The target was the protein with UniProt accession Q89AI5.

Target sequence: MLKTILAFDTSMSVCSISLLHKNRKYNIQKECRNNHTLYLLPMIHEILKKNHVSLNEINIIATSKGPGSFSGVRIALAVAQGISLGLNLPHVISLSTILIMAEQVWNNHKISKVLAIITVNKTSVYWIQYSRNFHGLWIKKSKAIILNLSKALEKILSLKKQWALVGNGWDKFPKNILKKIFITNITFPNSKYIISLISANSIYQKKEVLHKIIPIYLNER

Starting minibinder: SDELQRLADRVEELKQKIEQLLQRIFEGEISPEIRDEIRQLVQLIRDLLQELQRLGSPDLTLLLSEVSILKISIQALEMVLEAQLRS

Backbone model:
């Protein structure tokens, strides 16, 4: 059976929409900053219209659940709720933004060890490490934790060069230290890698009732 | 203040209307009447957003965020139902 997947992410500054239909993949993205509500629904309409796919043909909705901005993560989940209810799809796929960026690292560089550092505020970053196994499953290799900049720097200095770095938190640290590790320039998730995750391992095809999804926020209030 | 409480009560009433509507849709009720109710809810949400924005108080930031999230969820539902009507 062919799957028709509508996937999207608004957790950070870039809005991205991806569509899998009849084994063909489509992707659009736009810098939205704080204007996610202005762009997400028109972009969904655009990708469907340009590719001659009706909303009624969608049988899987997939989105990010964070970590990300408070409003951005909630916007993605709210749109998933509205579309899923209108299509009578009671369950959605929700995936971590970290895994979405990690799968892009695997796709582009075939590196299986990923460190994410994402800006939380002026003085702190979100930190998590993952390693990909041979079955395409990303396994946590650290706790998800918010660190002040001095603690994060200490942990960076102890790293070996085998970690690929993702996220937007790199600008807070001296560049000479960052040259000792692989910096990918992947600073935001792209929803095309939601589709890649779903294809990589059946665990990422698990659907959840939308109200049971626990969002992960970087910023508070 | 009394204004903040009145607005919070209106948001709660709106949430209850949305929950009741979503339950009816989940149970399979798709009709012109449901579409009209959705349009009325969108208008109520717009009116509430306009009032919250007019007041502009930092104390209203959480209410503004909640109403904005309700709006886009309902607009996404509306988009799907209108596409089904036109097909």
């Amino acid at each position: 059976m062919l799957k028709t997947i509508l996937a999207f992410d608004t957790s950070m500054s870039v809005c991205s929409i991806s569509l899998l239909h009849k084994n063909r993949k489509y992707n659009i993205q736009k810098e939205c900053r704080n204007n996610h509500t202005l762009y997400l629904l028109p972009m969904i309409h655009e990708i469907l219209k340009k590719n001659h796919v009706s909303l009624n043909e969608i049988n899987i909705i997939a989105t990010s659940k964070g970590p990300g901005s408070f409003s951005g993560v909630r916007i993605a989940l709210a749109v998933a709720q509205g579309i899923s209810l209108g299509l009578n799809l009671p369950h959605v796929i929700s995936l971590s933004t970290i895994l979405i960026m990690a799968e892009q690292v695997w796709n582009n560089h075939k590196i299986s060890k990923v460190l994410a550092i994402i800006t939380v505020n002026k003085t702190s970053v979100y930190w998590i490490q993952y390693s990909r196994n041979f079955h395409g499953l990303w396994i946590k290799k650290s706790k998800a934790i918010i660190l002040n900049l001095s603690k994060a720097l200490e942990k960076i200095l102890s790293l070996k060069k085998q970690w690929a770095l993702v996220g937007n938190g790199w600008d807070k640290f001296p560049k000479n230290i960052l040259k000792k590790i692989f910096i990918t320039n992947i600073t935001f998730p792209n929803s095309k890698y939601i589709i890649s995750l779903i294809s990589a391992n059946s665990i990422y095809q698990k659907k959840e009732v939308l109200h049971k999804i626990i969002p992960i926020y970087l910023n508070e209030r | 203040s009394d204004e903040l409480q009145r607005l919070a009560d209106r948001v709660e009433e709106l949430k209850q209307k949305i929950e009741q509507l979503l339950q009816r849709i989940f149970e399979g009720e798709i009709s012109p009447e449901i579409r009209d109710e959705i349009r009325q809810l969108v208008q109520l949400i717009r009116d509430l957003l306009q009032e919250l924005q007019r007041l502009g108080s930092p104390d209203l930031t959480l209410l503004l965020s909640e109403v904005s999230i309700l709006k886009i969820s309902i607009q996404a539902l509306e988009m799907v139902l209108e596409a089904q009507l036109r097909s």

All structures and changes in binding were predicted by computation, and none was confirmed by measurement.

The first mutant carried V80->T, in helix 3 of the binder, where valine had rested against target L55, I83, G86 and L87. What the substitution did, basically, was reduce predicted binding, so the starting design remained the template, the best design so far. Threonine kept target G86 and L87 but lost L55 and I83. The two side chains are similar in shape, which suggested that the cost lay in placing a hydroxyl against a nonpolar patch.

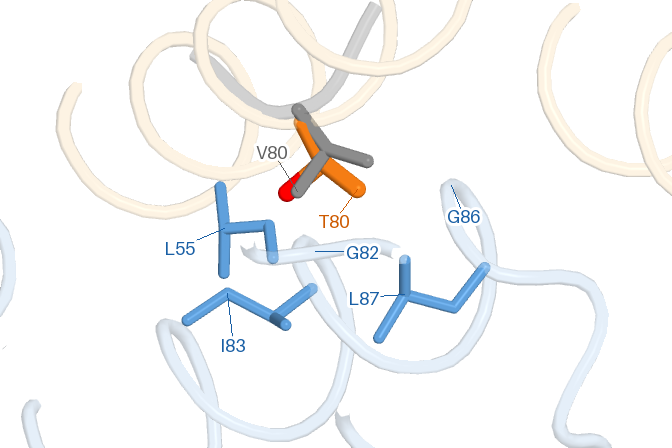
Binder V80->T, with the old side chain in gray, the new one in orange, and target L55, G82, I83, G86 and L87 in blue. Each close-up shows one of several predicted models, with close polar atoms joined by dashes; the discussion ignores those that don't recur across predictions.

Q84->S replaced a helix 3 glutamine that had hydrogen-bonded to target N56 and the backbone of target G86. Recognition of the target was predicted to continue essentially unaltered, and the template was retained. Serine lost these bonds and only grazed target N56. They were probably worth little, as often happens when water can serve as an alternative partner.

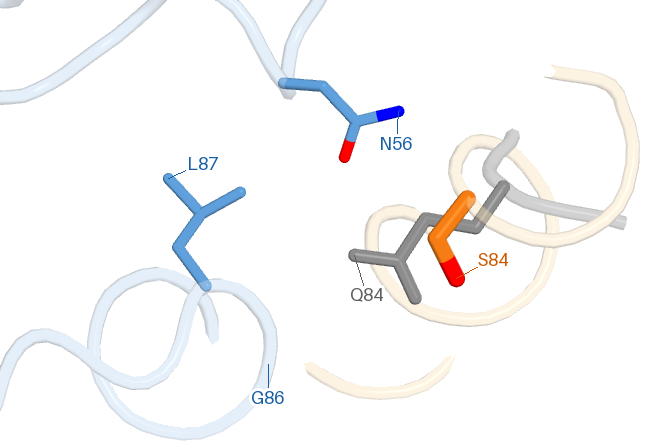
Binder Q84->S beside target N56, G86 and L87.

V80->A shortened the valine that lay against target L55, I83, G86 and L87. The binder bearing it far outperformed the template in the predictions and took its place. Alanine kept all those partners except L55. Elsewhere, binder L22, M79 and L81 gained contacts with target Q81, H45 and G86, respectively, while some other contacts disappeared. A smaller nonpolar side chain probably let helix 3 settle more comfortably against the target helix around G86.

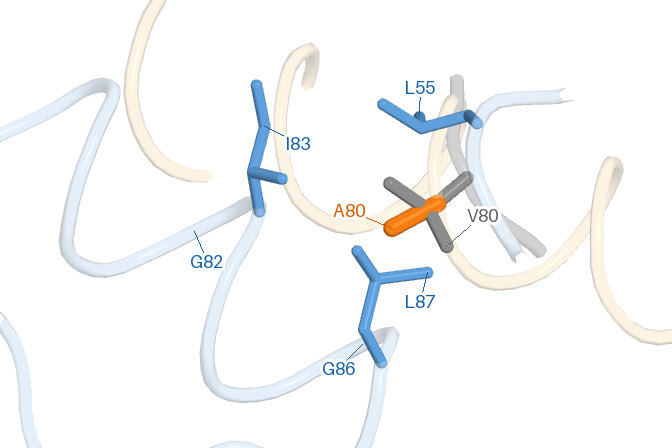
Binder V80->A among target L55, G82, I83, G86 and L87.

The next mutant combined L22->S in helix 1 with S68->D and A83->Y in helix 3. Leucine had touched target Q81 and L85, serine had lacked a steady partner, and alanine had touched target L55. Together, the substitutions basically left predicted binding as it was, and none was kept. Binder Y83 hydrogen-bonded to target H45 and lay against S54 and L55. Binder S22 retained only target L85, and D68 found no lasting contact. Gains and losses may have cancelled, or each may have been small.

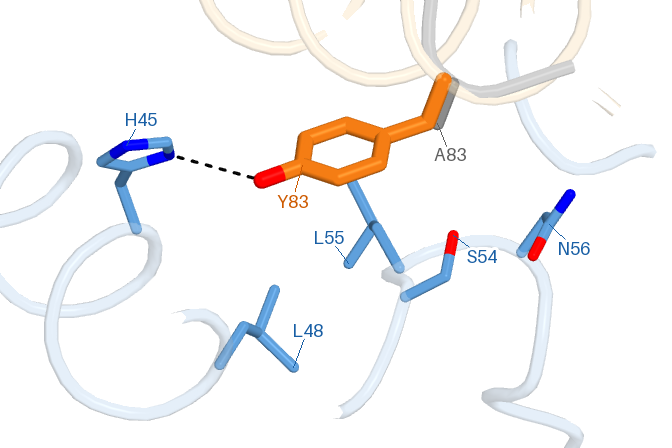
Binder A83->Y with target H45, L48, S54, L55 and N56.

S68->D was also paired with Q75->V in helix 3, where serine had made no steady contact and glutamine had merely brushed target L41. Recognition was expected to stay about the same, so the template stood. Aspartate now met target T37 and valine sat against target L41, but helix 1 lost contacts with target Q81, L85 and P90. Closer packing in one place may have been offset by looser packing in another.

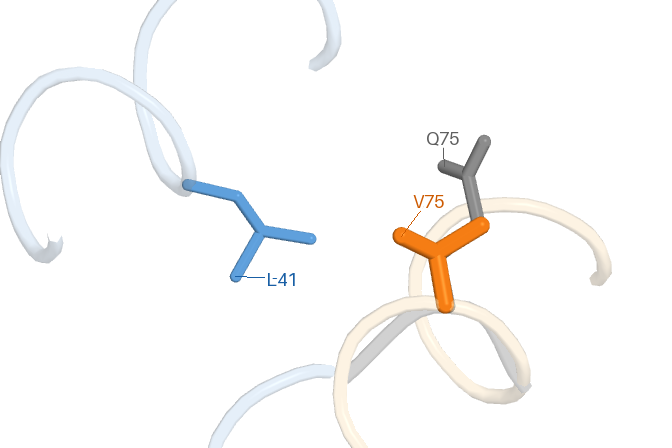
Binder Q75->V next to target L41.

A83->N and Q84->D altered the end of helix 3, where alanine had leaned on target L55 and glutamine on target L87. This binder fell far short of the template in predicted binding and was set aside. Yet asparagine kept target L55 and hydrogen-bonded to S54, while aspartate bonded to target N56, which lost its bond to binder S87. These contacts did not explain so large a drop. The cost of stripping water from the new polar groups was one possibility.

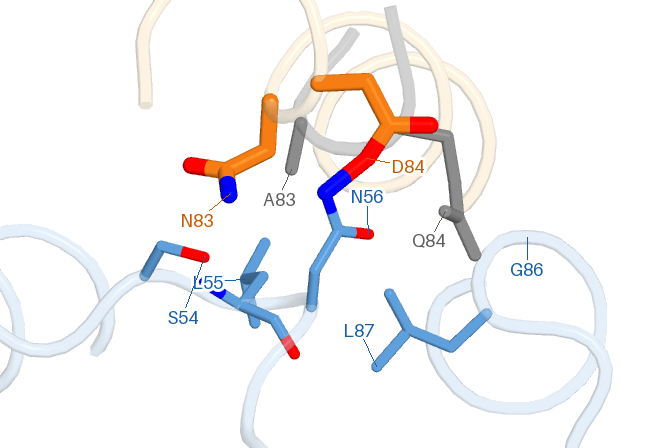
Binder A83->N and Q84->D near target S54, L55, N56, G86 and L87.

F26->A in helix 1 came with S68->E and I72->V in helix 3. Phenylalanine had covered target L85 and P90, serine had no regular partner, and isoleucine had touched target T37, L41 and V79. What the trio did was boost predicted binding, and this mutant became the template. Alanine only skimmed target L85, glutamate hardly reached target T37, and valine kept target T37 and V79. The sparser contacts offered no clear explanation, and no single substitution could be credited.

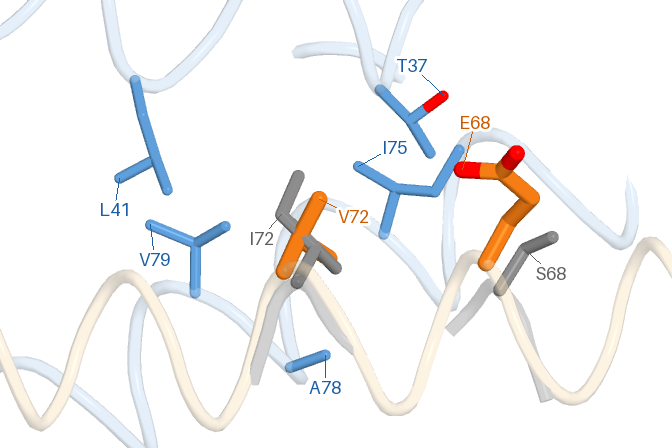
Binder I72->V and S68->E with target T37, L41, I75, A78 and V79.

L22->K and S73->A changed a helix 1 leucine lying against target Q81 and L85 and a helix 3 serine facing target A78. Predicted recognition carried on much as before, and neither was adopted. Lysine still touched target L85, and alanine still touched target A78. The hydrocarbon stretch of lysine could plausibly stand in for part of a leucine, and the serine hydroxyl seemed dispensable.

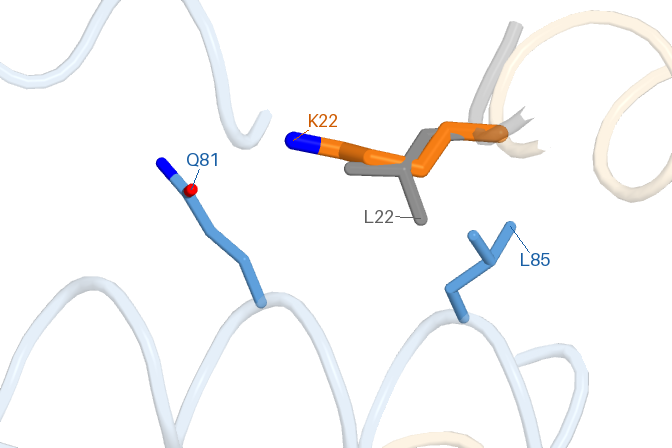
Binder L22->K beside target Q81 and L85.

A26->W and A76->I enlarged two binder alanines. The first had scarcely reached target L85, while the second, in helix 3, had nestled against target L41, V79 and G82. The mutant was predicted to underperform the template by a wide margin and was dropped. It could not be placed reliably on the target, so its contacts were unknown. A branched isoleucine may have overfilled the space at position 76, although the tryptophan could also have been responsible.

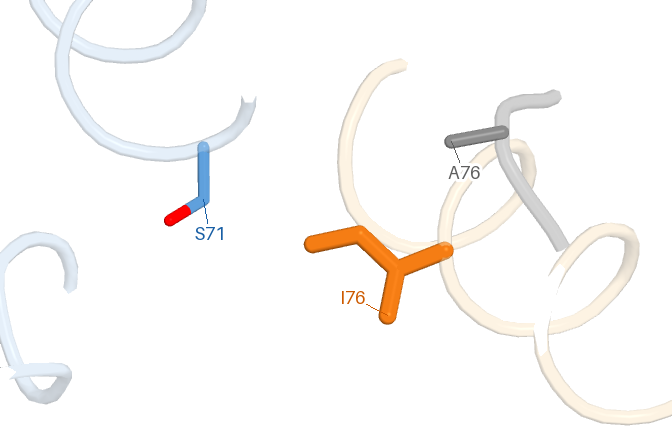
Binder A76->I with target S71, the old binder superimposed on the new pose.

S73->L and Q75->V replaced the serine resting on target A78 and the glutamine at the fringe of target L41. In effect, they left computed binding where it was, and the template did not change. Leucine kept target A78 and valine engaged target L41, while contacts elsewhere with target H45, Q81 and L85 were lost. The added nonpolar surface apparently redistributed the packing without a net benefit.

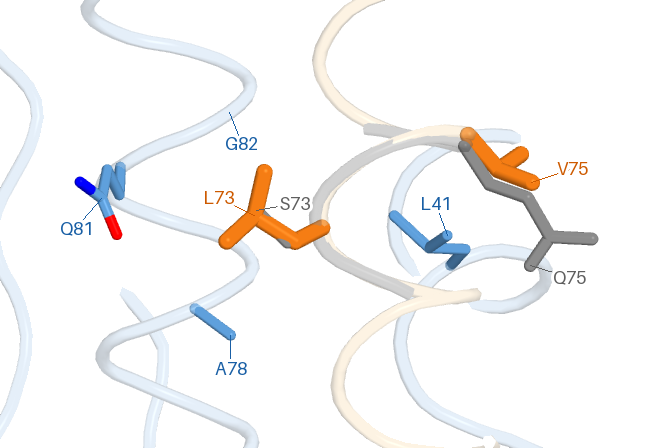
Binder S73->L and Q75->V with target L41, A78, Q81 and G82.

Another mutant joined A26->F, V72->I and A80->Y. Binder A26 had grazed target L85, V72 had touched target T37 and V79, and A80 had fitted against target I83, G86 and L87. Recognition was predicted to deteriorate sharply, and the template was kept. No trustworthy bound arrangement emerged. Because F26 and I72 had both been accommodated in earlier templates, suspicion fell mainly on the tyrosine, whose ring probably lacked room, though it was not tested alone.

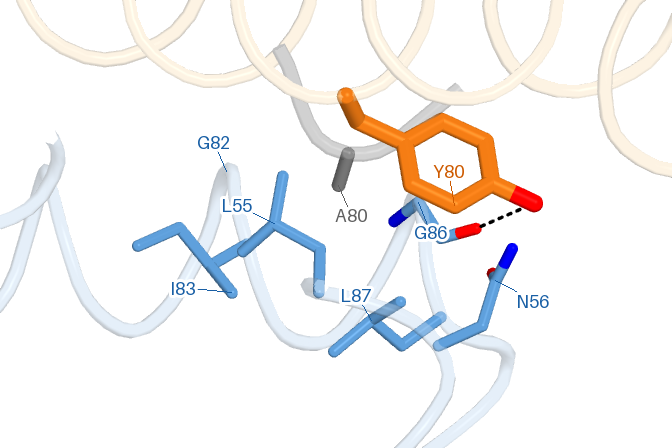
Binder A80->Y among target L55, N56, G82, I83, G86 and L87.

S73->L was then combined with M79->W in helix 3, where serine had touched target A78 and methionine target H45 and L55. The binder bearing both outperformed the template in predicted binding and replaced it. Leucine stayed on target A78, while tryptophan spread across target L41, I44, H45, L48 and L55. Its broad ring probably suited this largely nonpolar surface. S73->L had brought no gain alongside Q75->V, which pointed toward the tryptophan without isolating its effect.

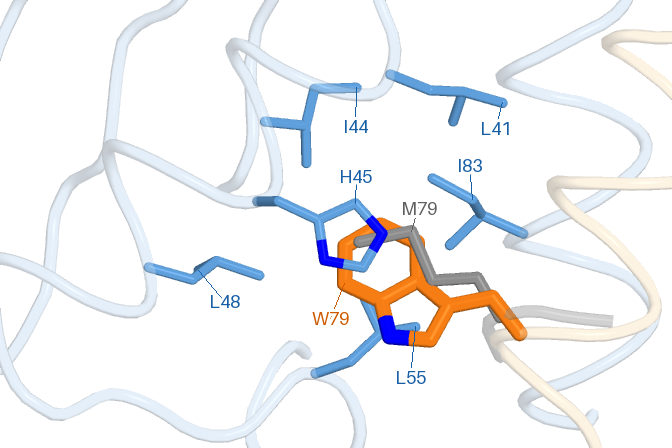
Binder M79->W with target L41, I44, H45, L48, L55 and I83.

A80->V returned valine to the site where alanine lay against target I83, G86 and L87. Its effect was to reduce predicted binding slightly, so alanine stayed. Valine reached target L55 as well, but binder L81 lost target G86 and binder A83 lost target L55. The extra bulk seemed to gain a contact at its neighbors' expense. The preference matched the earlier comparison at this position, and its smaller size suggested that the surrounding sequence mattered.

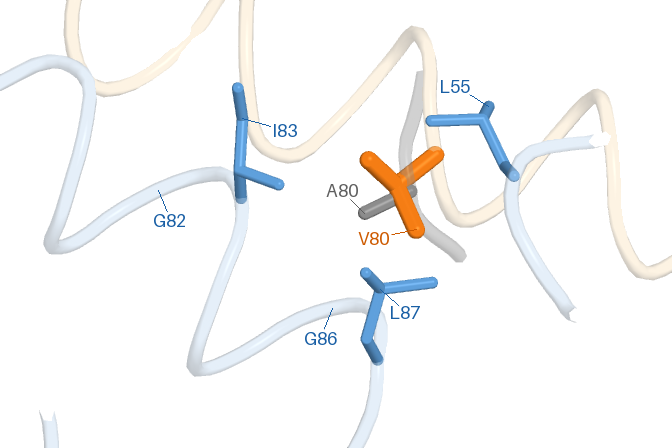
Binder A80->V among target L55, G82, I83, G86 and L87.

L77->M and Q84->L were made together in helix 3. Leucine had pressed against target G82 and L85, and glutamine had touched target L87 and hydrogen-bonded to its backbone. Recognition was computed to deteriorate, and the pair was not carried forward. Methionine kept only target G82, the new leucine touched target L87 without the hydrogen bond, and binder I25 lost target L85. Poorer coverage of L85 may have outweighed new helix 1 contacts with target I214, L218 and E220, but either substitution could have contributed.

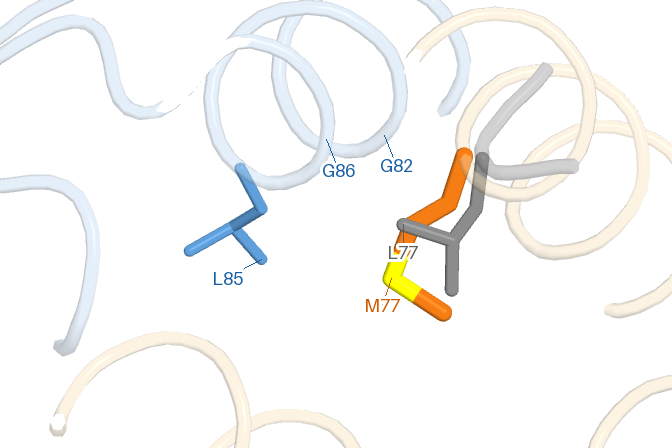
Binder L77->M beside target G82, L85 and G86.

The best design overall carried F26->A, S68->E, I72->V, S73->L, M79->W and V80->A. Its interface was modelled with confidence, and it was predicted to bind far better than the start.

Final minibinder: SDELQRLADRVEELKQKIEQLLQRIAEGEISPEIRDEIRQLVQLIRDLLQELQRLGSPDLTLLLSEVEILKVLIQALEWALEAQLRS

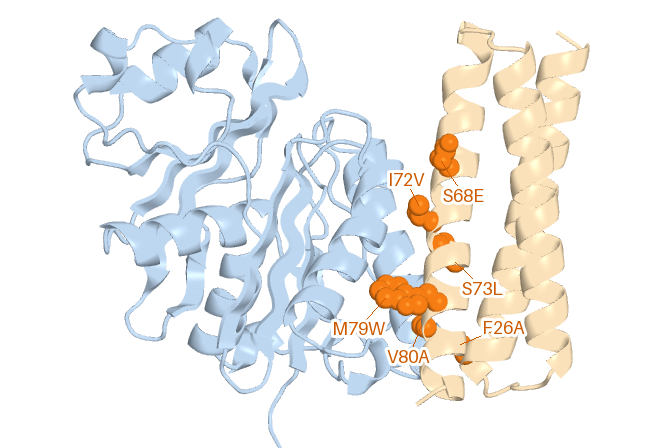
The final complex, with the target in pale blue, the binder in pale orange, and side chains that differ from the start as orange spheres.

Taken together, the predictions favored a binder that laid a mostly nonpolar face of helix 3 across the target's helices, with small side chains opposite the target's glycines. The clearest preference was for alanine at binder position 80, against target I83, G86 and L87. Less directly, the results supported alanine at 76, facing target G82, a broad aromatic at 79, on the target patch around L41, L48 and L55, and leucine at 77, on target L85. Binder V72 and L73 extended the packing, L22 and I25 covered target L85 from helix 1, and binder E66, which was never varied, formed a salt bridge with target R74.

Binder positions 22, 68, 73 and 75 tolerated varied side chains, and position 84 accepted serine. The predictions disfavored threonine at 80 and, more mildly, valine. They also went against the combinations that put bulk at 76 or 80, paired N83 with D84, or paired M77 with L84. On this target, matching side-chain size to the available space appeared to matter more than adding hydrogen bonds.